A protein surface that mixes exposed hydrocarbon with charged side chains and open loop backbone poses a chemical problem: a binder has to cover the greasy parts without stranding polar groups away from water. The target here, a bacteriocin immunity protein from Streptococcus, presents such a surface. The binder is a helical minibinder of 74 residues. All structures and outcomes below are computed, and none comes from a binding measurement.

Target sequence: MEKARQDLYKQIQIAYDYPENRENRQLSSYLLSASNQLIKNQNPIIIARELNTQIDNYLLQDDSRLSQSLWNLKTALSAYISD

Starting binder: SMSPKEKKKALIALLRAIMNMFWAMEDRAKAGDGNEEIEAQFEDLFKKAKAAKTEKDIRELEEEAKKIQKKVDQ

Predicted structure:
């Protein structure tokens, strides 16, 4: 559990360091909220599932952009969810 | 007849497949084996996938992606 939270936190920070994610109000809100929940020692599986849903909703918006960093994060999230 | 939830899942899976194919082409371009026409086709497919409304739209785009990938493999 502790290693899982640390690994997920690192992946979220990597995604947040990209301007396309950090400067997007919607995406940055999702990433910061997930990070805060991890700092508070909440369950990384639940956090990853919620974050993955939020990212899926973003990707289906007409104005979403091609973003390797965001898809890399989704790949990391799949390790925490069974979907 | 897909439910809304099944359609969303299928669209996300299609977007992931297109993006993986696009990134593979970008990696080949770094090695001097790229193809700008193929990359443009995947970018166009990504836009079409986000606009897909029906199950038929999704299936047609899945088939288009497969055809483009076969060109890459040749």
């Amino acid at each position: 559990m502790e290693k899982a939270r640390q690994d997920l936190y690192k992946q979220i920070q990597i995604a947040y360091d990209y301007p396309e994610n950090r400067e997007n109000r919607q995406l940055s809100s999702y990433l910061l909220s997930a990070s805060n929940q991890l700092i508070k020692n909440q369950n990384p599986i639940i956090i990853a599932r919620e974050l993955n849903t939020q990212i899926d909703n973003y990707l289906l918006q007409d104005d979403s952009r091609l973003s390797q960093s965001l898809w890399n994060l989704k790949t990391a999230l799949s390790a925490y969810i069974s979907d | 007849s897909m439910s809304p939830k099944e359609k969303k899942k299928a669209l996300i899976a299609l977007l992931r497949a297109i993006m993986n194919m696009f990134w593979a082409m970008e990696d080949r371009a770094k090695a001097g084996d790229g193809n700008e026409e193929i990359e443009a086709q995947f970018e166009d497919l990504f836009k079409k996938a986000k606009a897909a409304k029906t199950e038929k739209d999704i299936r047609e785009l899945e088939e288009e992606a497969k055809k483009i990938q076969k060109k890459v493999d040749q």

The binder's first helix lays L11, I12 and L15 over the target's L59 and L60, while M19 and W23 meet the target's W71. Binder K8 hydrogen-bonds to target N57. From the second helix, F46 and K50 reach the target loop around S64, R65 and L66. Each round edits the template, meaning the best design so far, which is initially this one.

## Round 1: K8->F and F46->H

Here K8->F and F46->H together lower predicted binding. In the template, K8 hydrogen-bonds to target N57 and rests on L60, while F46 covers target R65 and L66. Phenylalanine cannot supply lysine's hydrogen bond, and histidine offers a smaller, more polar ring. Either could be responsible, but the variant cannot be placed reliably on the target, so its contacts are unknown.

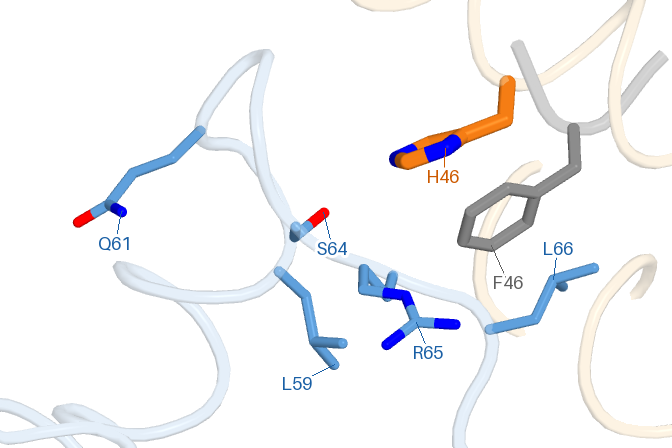
F46->H, overlaid on the template's pose near target S64, R65 and L66, with the old side chain gray, the new one orange and target residues blue. Each close-up shows one of several predicted models, with close polar atoms joined by dashes; a bond that most other predictions lack is treated as absent in the text.

## Round 2: W23->F

W23->F in the binder's first helix is predicted to give a better binder than the template. Tryptophan touches target Q68 and W71, and phenylalanine keeps both while adding L66 and S67. Elsewhere, binder L15, N20 and E43 gain contacts with target L60, W71 and L66, respectively, which suggests that the smaller ring lets the helices settle differently in this setting. F23 is carried forward.

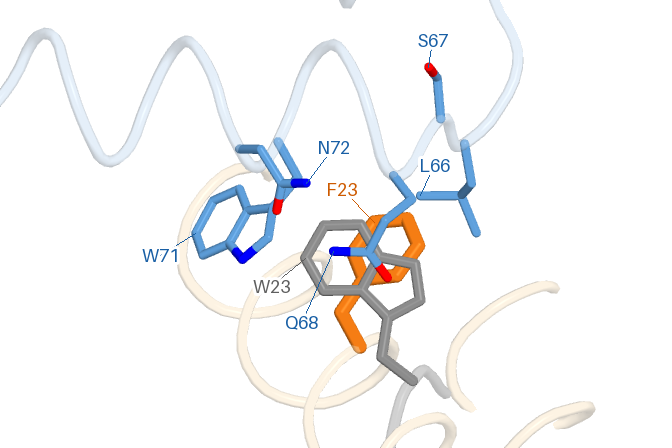
W23->F beside target L66, S67, Q68 and W71.

## Round 3: F46->L

The computed effect of F46->L on binding is strongly detrimental. The phenyl ring on the second helix lies against target R65 and L66, and with leucine no dependable arrangement of the complex emerges. Since leucine is also hydrophobic, greasiness alone seems insufficient. The loop probably suits the reach and flat face of a ring.

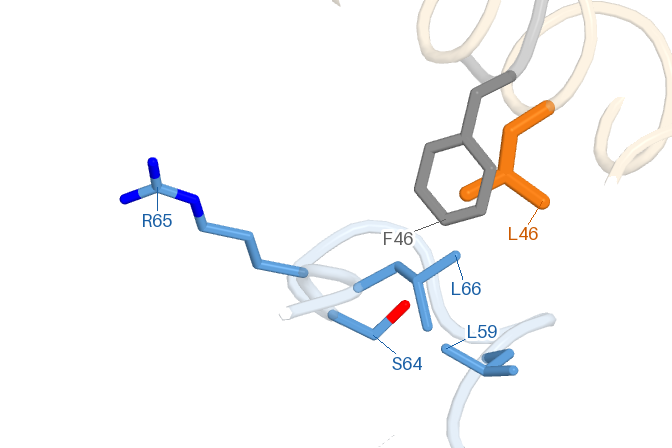
F46->L near target L59, S64, R65 and L66.

## Round 4: F23->D and K50->Q

Consider F23->D with K50->Q, a pair expected to worsen binding greatly. The variant's position on the target is uncertain, so we reason from the template. Aspartate would put a charge where F23 covers target L66 and W71. Glutamine would replace the long, positive side chain that hydrogen-bonds to the backbone of target D62 and S64. The two costs cannot be separated.

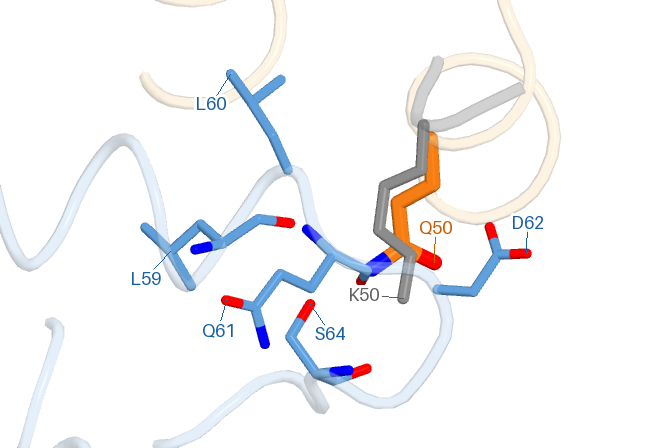
K50->Q, overlaid on the template's pose, near target Q61, D62 and S64.

## Round 5: F22->Q and F46->Y

With F22->Q and F46->Y, the binder is predicted to grip the target far better. Tyrosine keeps a ring against target R65 and adds a hydrogen bond to the S64 backbone, though the L66 contact goes. On the first helix, F22 also leans on target L66, whereas Q22 only grazes R65. Meanwhile, binder E43 gains a salt bridge with that arginine.

A more polar surface plausibly suits this loop, but neither edit can take the credit alone. Both enter the template.

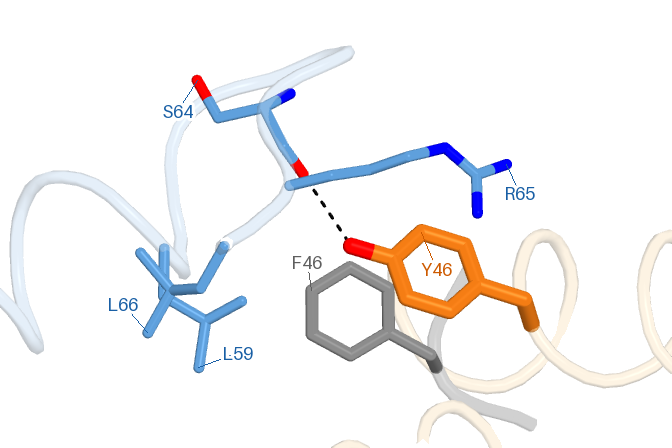
F46->Y beside target S64, R65 and L66.

## Round 6: E43->W

As for E43->W, the modelled binder holds the target much more loosely. Glutamate on the second helix pairs with target R65, while tryptophan finds no lasting partner. Binder Y46 also slips from R65 to L66, and F23 loses target W71. The charge pair may help hold the arginine where the tyrosine can lie against it.

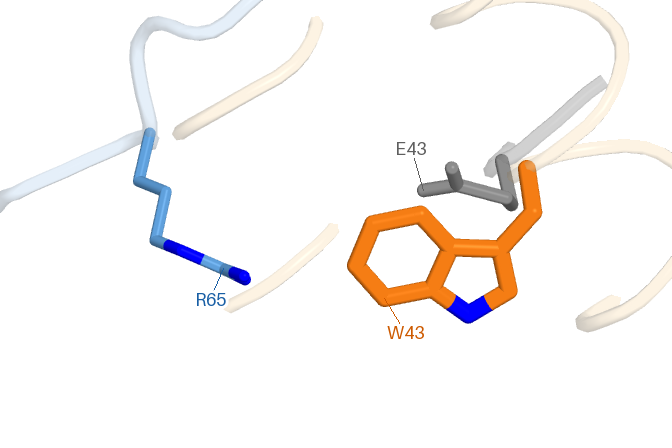
E43->W and target R65.

## Round 7: E43->Q and Y46->Q

Here E43->Q and Y46->Q reduce computed binding. Q43 has roughly glutamate's shape without its charge, and the salt bridge to target R65 disappears. Q46 touches target L66 but reproduces neither tyrosine's bond to S64 nor its contact with R65. Small gains elsewhere, such as binder I12 meeting target W71, apparently do not compensate.

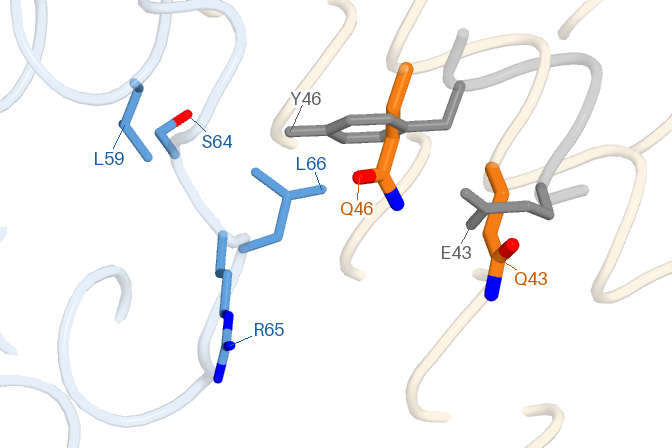
Y46->Q and E43->Q near target S64, R65 and L66.

## Round 8: K8->R and E43->I

K8->R and E43->I in the binder are predicted to leave it far poorer than the template. Arginine preserves lysine's contacts with target N57 and L60. Isoleucine trades the R65 salt bridge for contact with target L66, and binder Y46 loses its bond to S64. Suspicion falls mainly on position 43, although R8 is not tested alone. Round 7 loses the same bridge at less cost, so charge may be only part of the explanation.

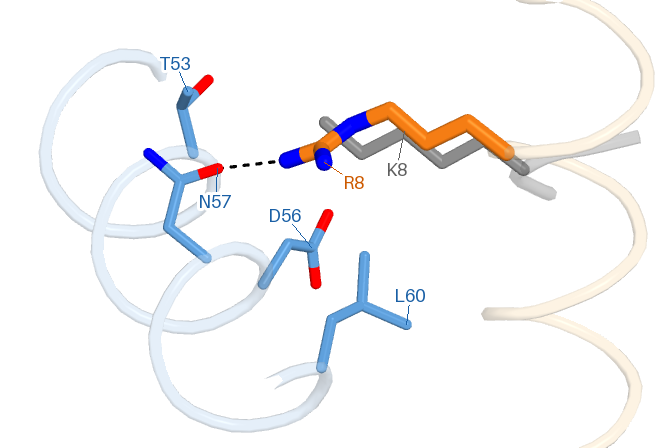
K8->R beside target D56, N57 and L60.

## Round 9: Y46->F and K50->L

The predicted effect of Y46->F with K50->L is severely unfavorable, and no trustworthy complex results. Both edits strip hydrogen-bond donors from the second helix: Y46 bonds to the backbone of target S64, and K50 to that of L59, Q61 and S64. Earlier templates tolerate F46, which makes the lysine the likelier loss to matter.

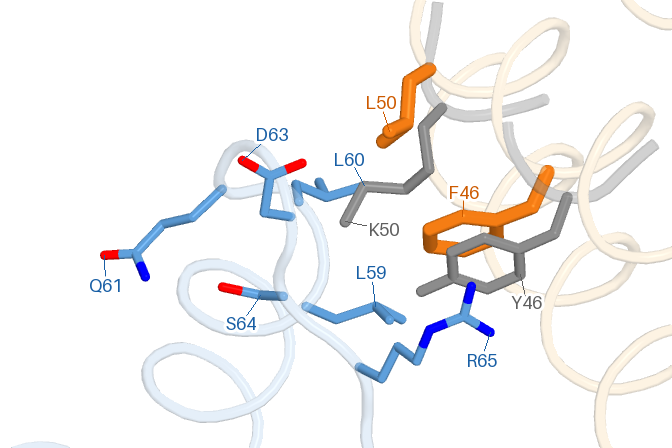
K50->L and Y46->F, overlaid on the template's pose, near target L59, Q61, S64 and R65.

## Round 10: I12->K and Y46->D

Consider I12->K and Y46->D, which sharply worsen modelled binding. I12 sits against target D56, L59 and L60. Lysine might in principle pair with the aspartate, but it would also bring charge onto two leucines, while D46 removes the ring that meets target R65. These remain possibilities, since the variant has no reliable placement.

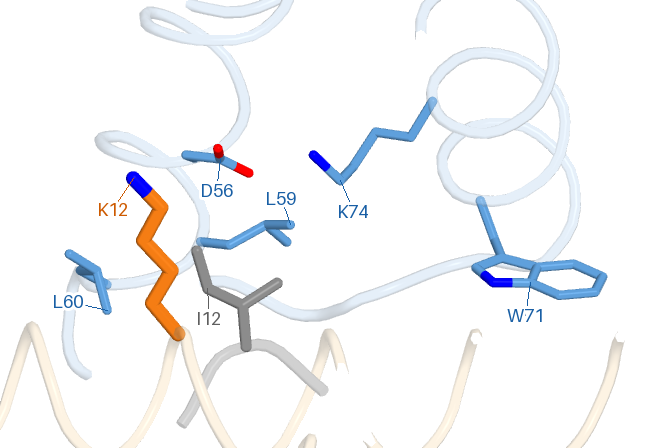
I12->K near target D56, L59 and L60.

## Round 11: L15->M and F23->L

With L15->M and F23->L, the binder's expected grip is far worse, and its position becomes unclear. In the template, L15 touches target L59, and F23 touches target Q68 and W71. Both replacements keep the first helix hydrophobic, so shape is the probable issue: methionine is more flexible than leucine, and leucine lacks phenylalanine's broad face.

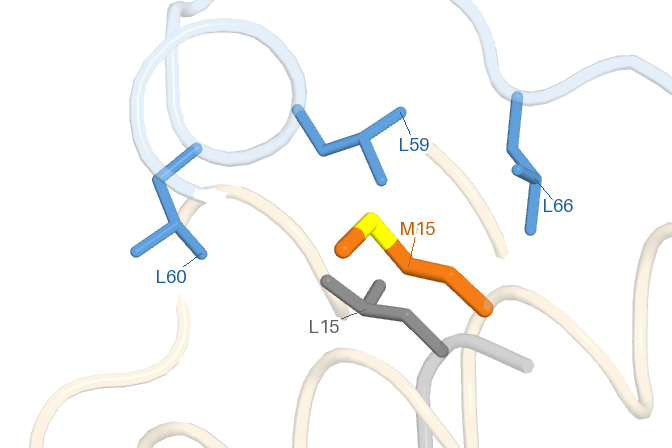
L15->M beside target L59, L60 and L66.

## Round 12: R16->G and F23->W

As for R16->G with F23->W, the design is predicted to bind more tightly. Glycine gives up arginine's hydrogen bonds to target T75 and the W71 backbone, and hardly reaches the target. Tryptophan keeps the contacts with target Q68 and W71 and adds L66 and S67. Binder M19 and Y46 also close onto L66, with the tyrosine's backbone bond moving there from S64.

Round 2 favors the opposite swap at position 23, so the preferred ring seems to depend on its surroundings. Removing arginine may make room for a different seating, though neither edit is isolated here. Both join the template.

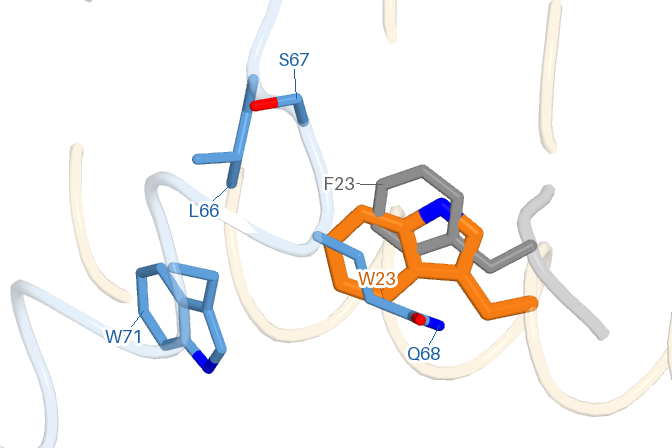
F23->W beside target L66, S67, Q68 and W71.

## Round 13: K50->I

Here K50->I lowers predicted binding steeply. Lysine hydrogen-bonds to the backbone of target L59, Q61 and S64, and to the S64 side chain. Isoleucine merely rests against target D62. Backbone carbonyls near the end of a helix often lack partners and welcome a positive donor, which probably explains why hydrocarbon serves so poorly.

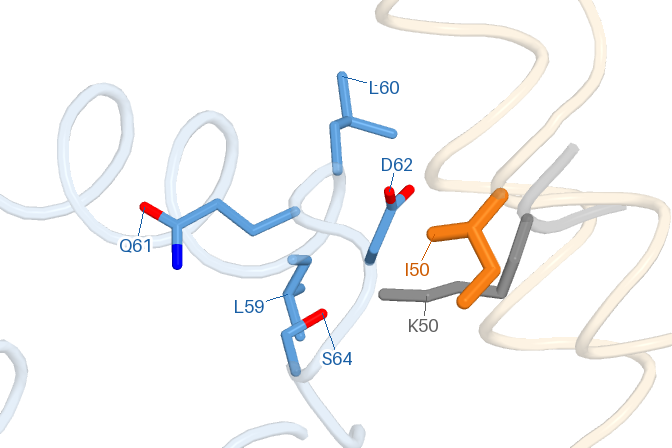
K50->I near target L59, Q61, D62 and S64.

## Round 14: K50->R

K50->R in the binder is computed to make it much weaker than the template. Arginine retains the charge and still bonds to the backbone of target L59 and Q61 and the side chain of S64, while exchanging the S64 backbone for that of D62. These contacts do not explain so large a drop. Perhaps lysine's compact tip fits the loop better than a wide, flat guanidinium group.

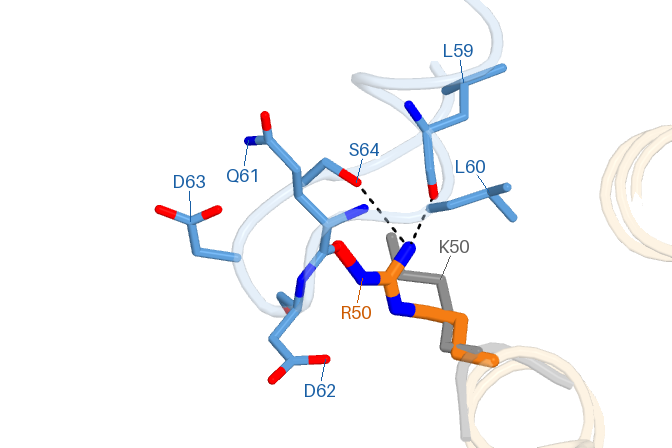
K50->R among target L59, Q61, D62 and S64.

## Round 15: I12->P and Y46->Q

The modelled effect of I12->P with Y46->Q is very damaging, leaving no convincing bound arrangement. Proline lacks the backbone NH that a helix relies on, and may distort the stretch facing target D56, L59 and L60. Glutamine removes the ring covering target R65 and L66. Either edit could account for the loss.

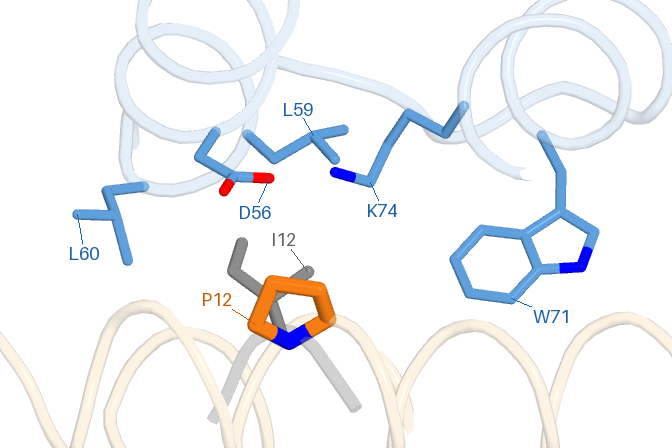
I12->P near target D56, L59 and L60.

## Round 16: Q22->Y

Consider Q22->Y, which leaves predicted binding about where it is. In this template Q22 hydrogen-bonds to target R65, whereas tyrosine only brushes it. Binder M19 loses R65, and I12 gains target W71. The hydrogen bond appears either modest in value or offset by these shifts. The template keeps Q22.

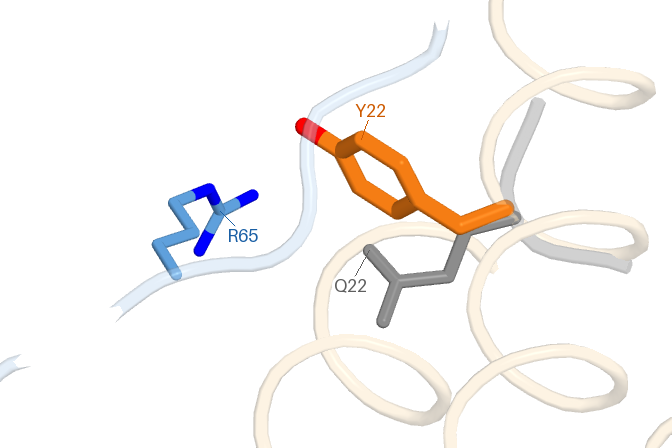
Q22->Y and target R65.

## What the target wants

The best design carries R16->G, F22->Q and F46->Y, with position 23 back at tryptophan, and is predicted to bind far better than the start.

Final binder: SMSPKEKKKALIALLGAIMNMQWAMEDRAKAGDGNEEIEAQFEDLYKKAKAAKTEKDIRELEEEAKKIQKKVDQ

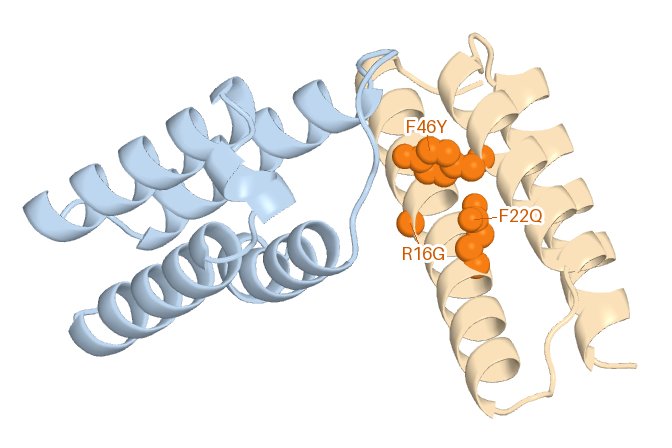
The whole final complex, with the target pale blue, the binder pale orange and side chains that differ from the start as orange spheres.

The predictions favor a second helix closely matched to the target's loop. Binder position 50 needs lysine to bond with the backbone of target L59, Q61 and S64. Position 46 does best with an aromatic ring against target R65 and L66, and the leading designs use tyrosine, which also bonds to the backbone. Position 43 favors glutamate, paired with target R65. Single edits support the importance of all three positions.

On the first helix, the predictions favor phenylalanine or tryptophan at 23, beside target Q68 and W71. The best design also keeps hydrophobic L11, I12 and M19 over the target's leucines and K8 at target N57, though no round isolates these. Position 22 accepts glutamine or tyrosine, and 16 can be glycine alongside W23.

The predictions argue against removing the charge at 43, replacing the ring at 46 with leucine, or exchanging K50 even for arginine. More tentatively, because the evidence comes from paired edits, they disfavor charge or proline at 12 and nonaromatic side chains at 23.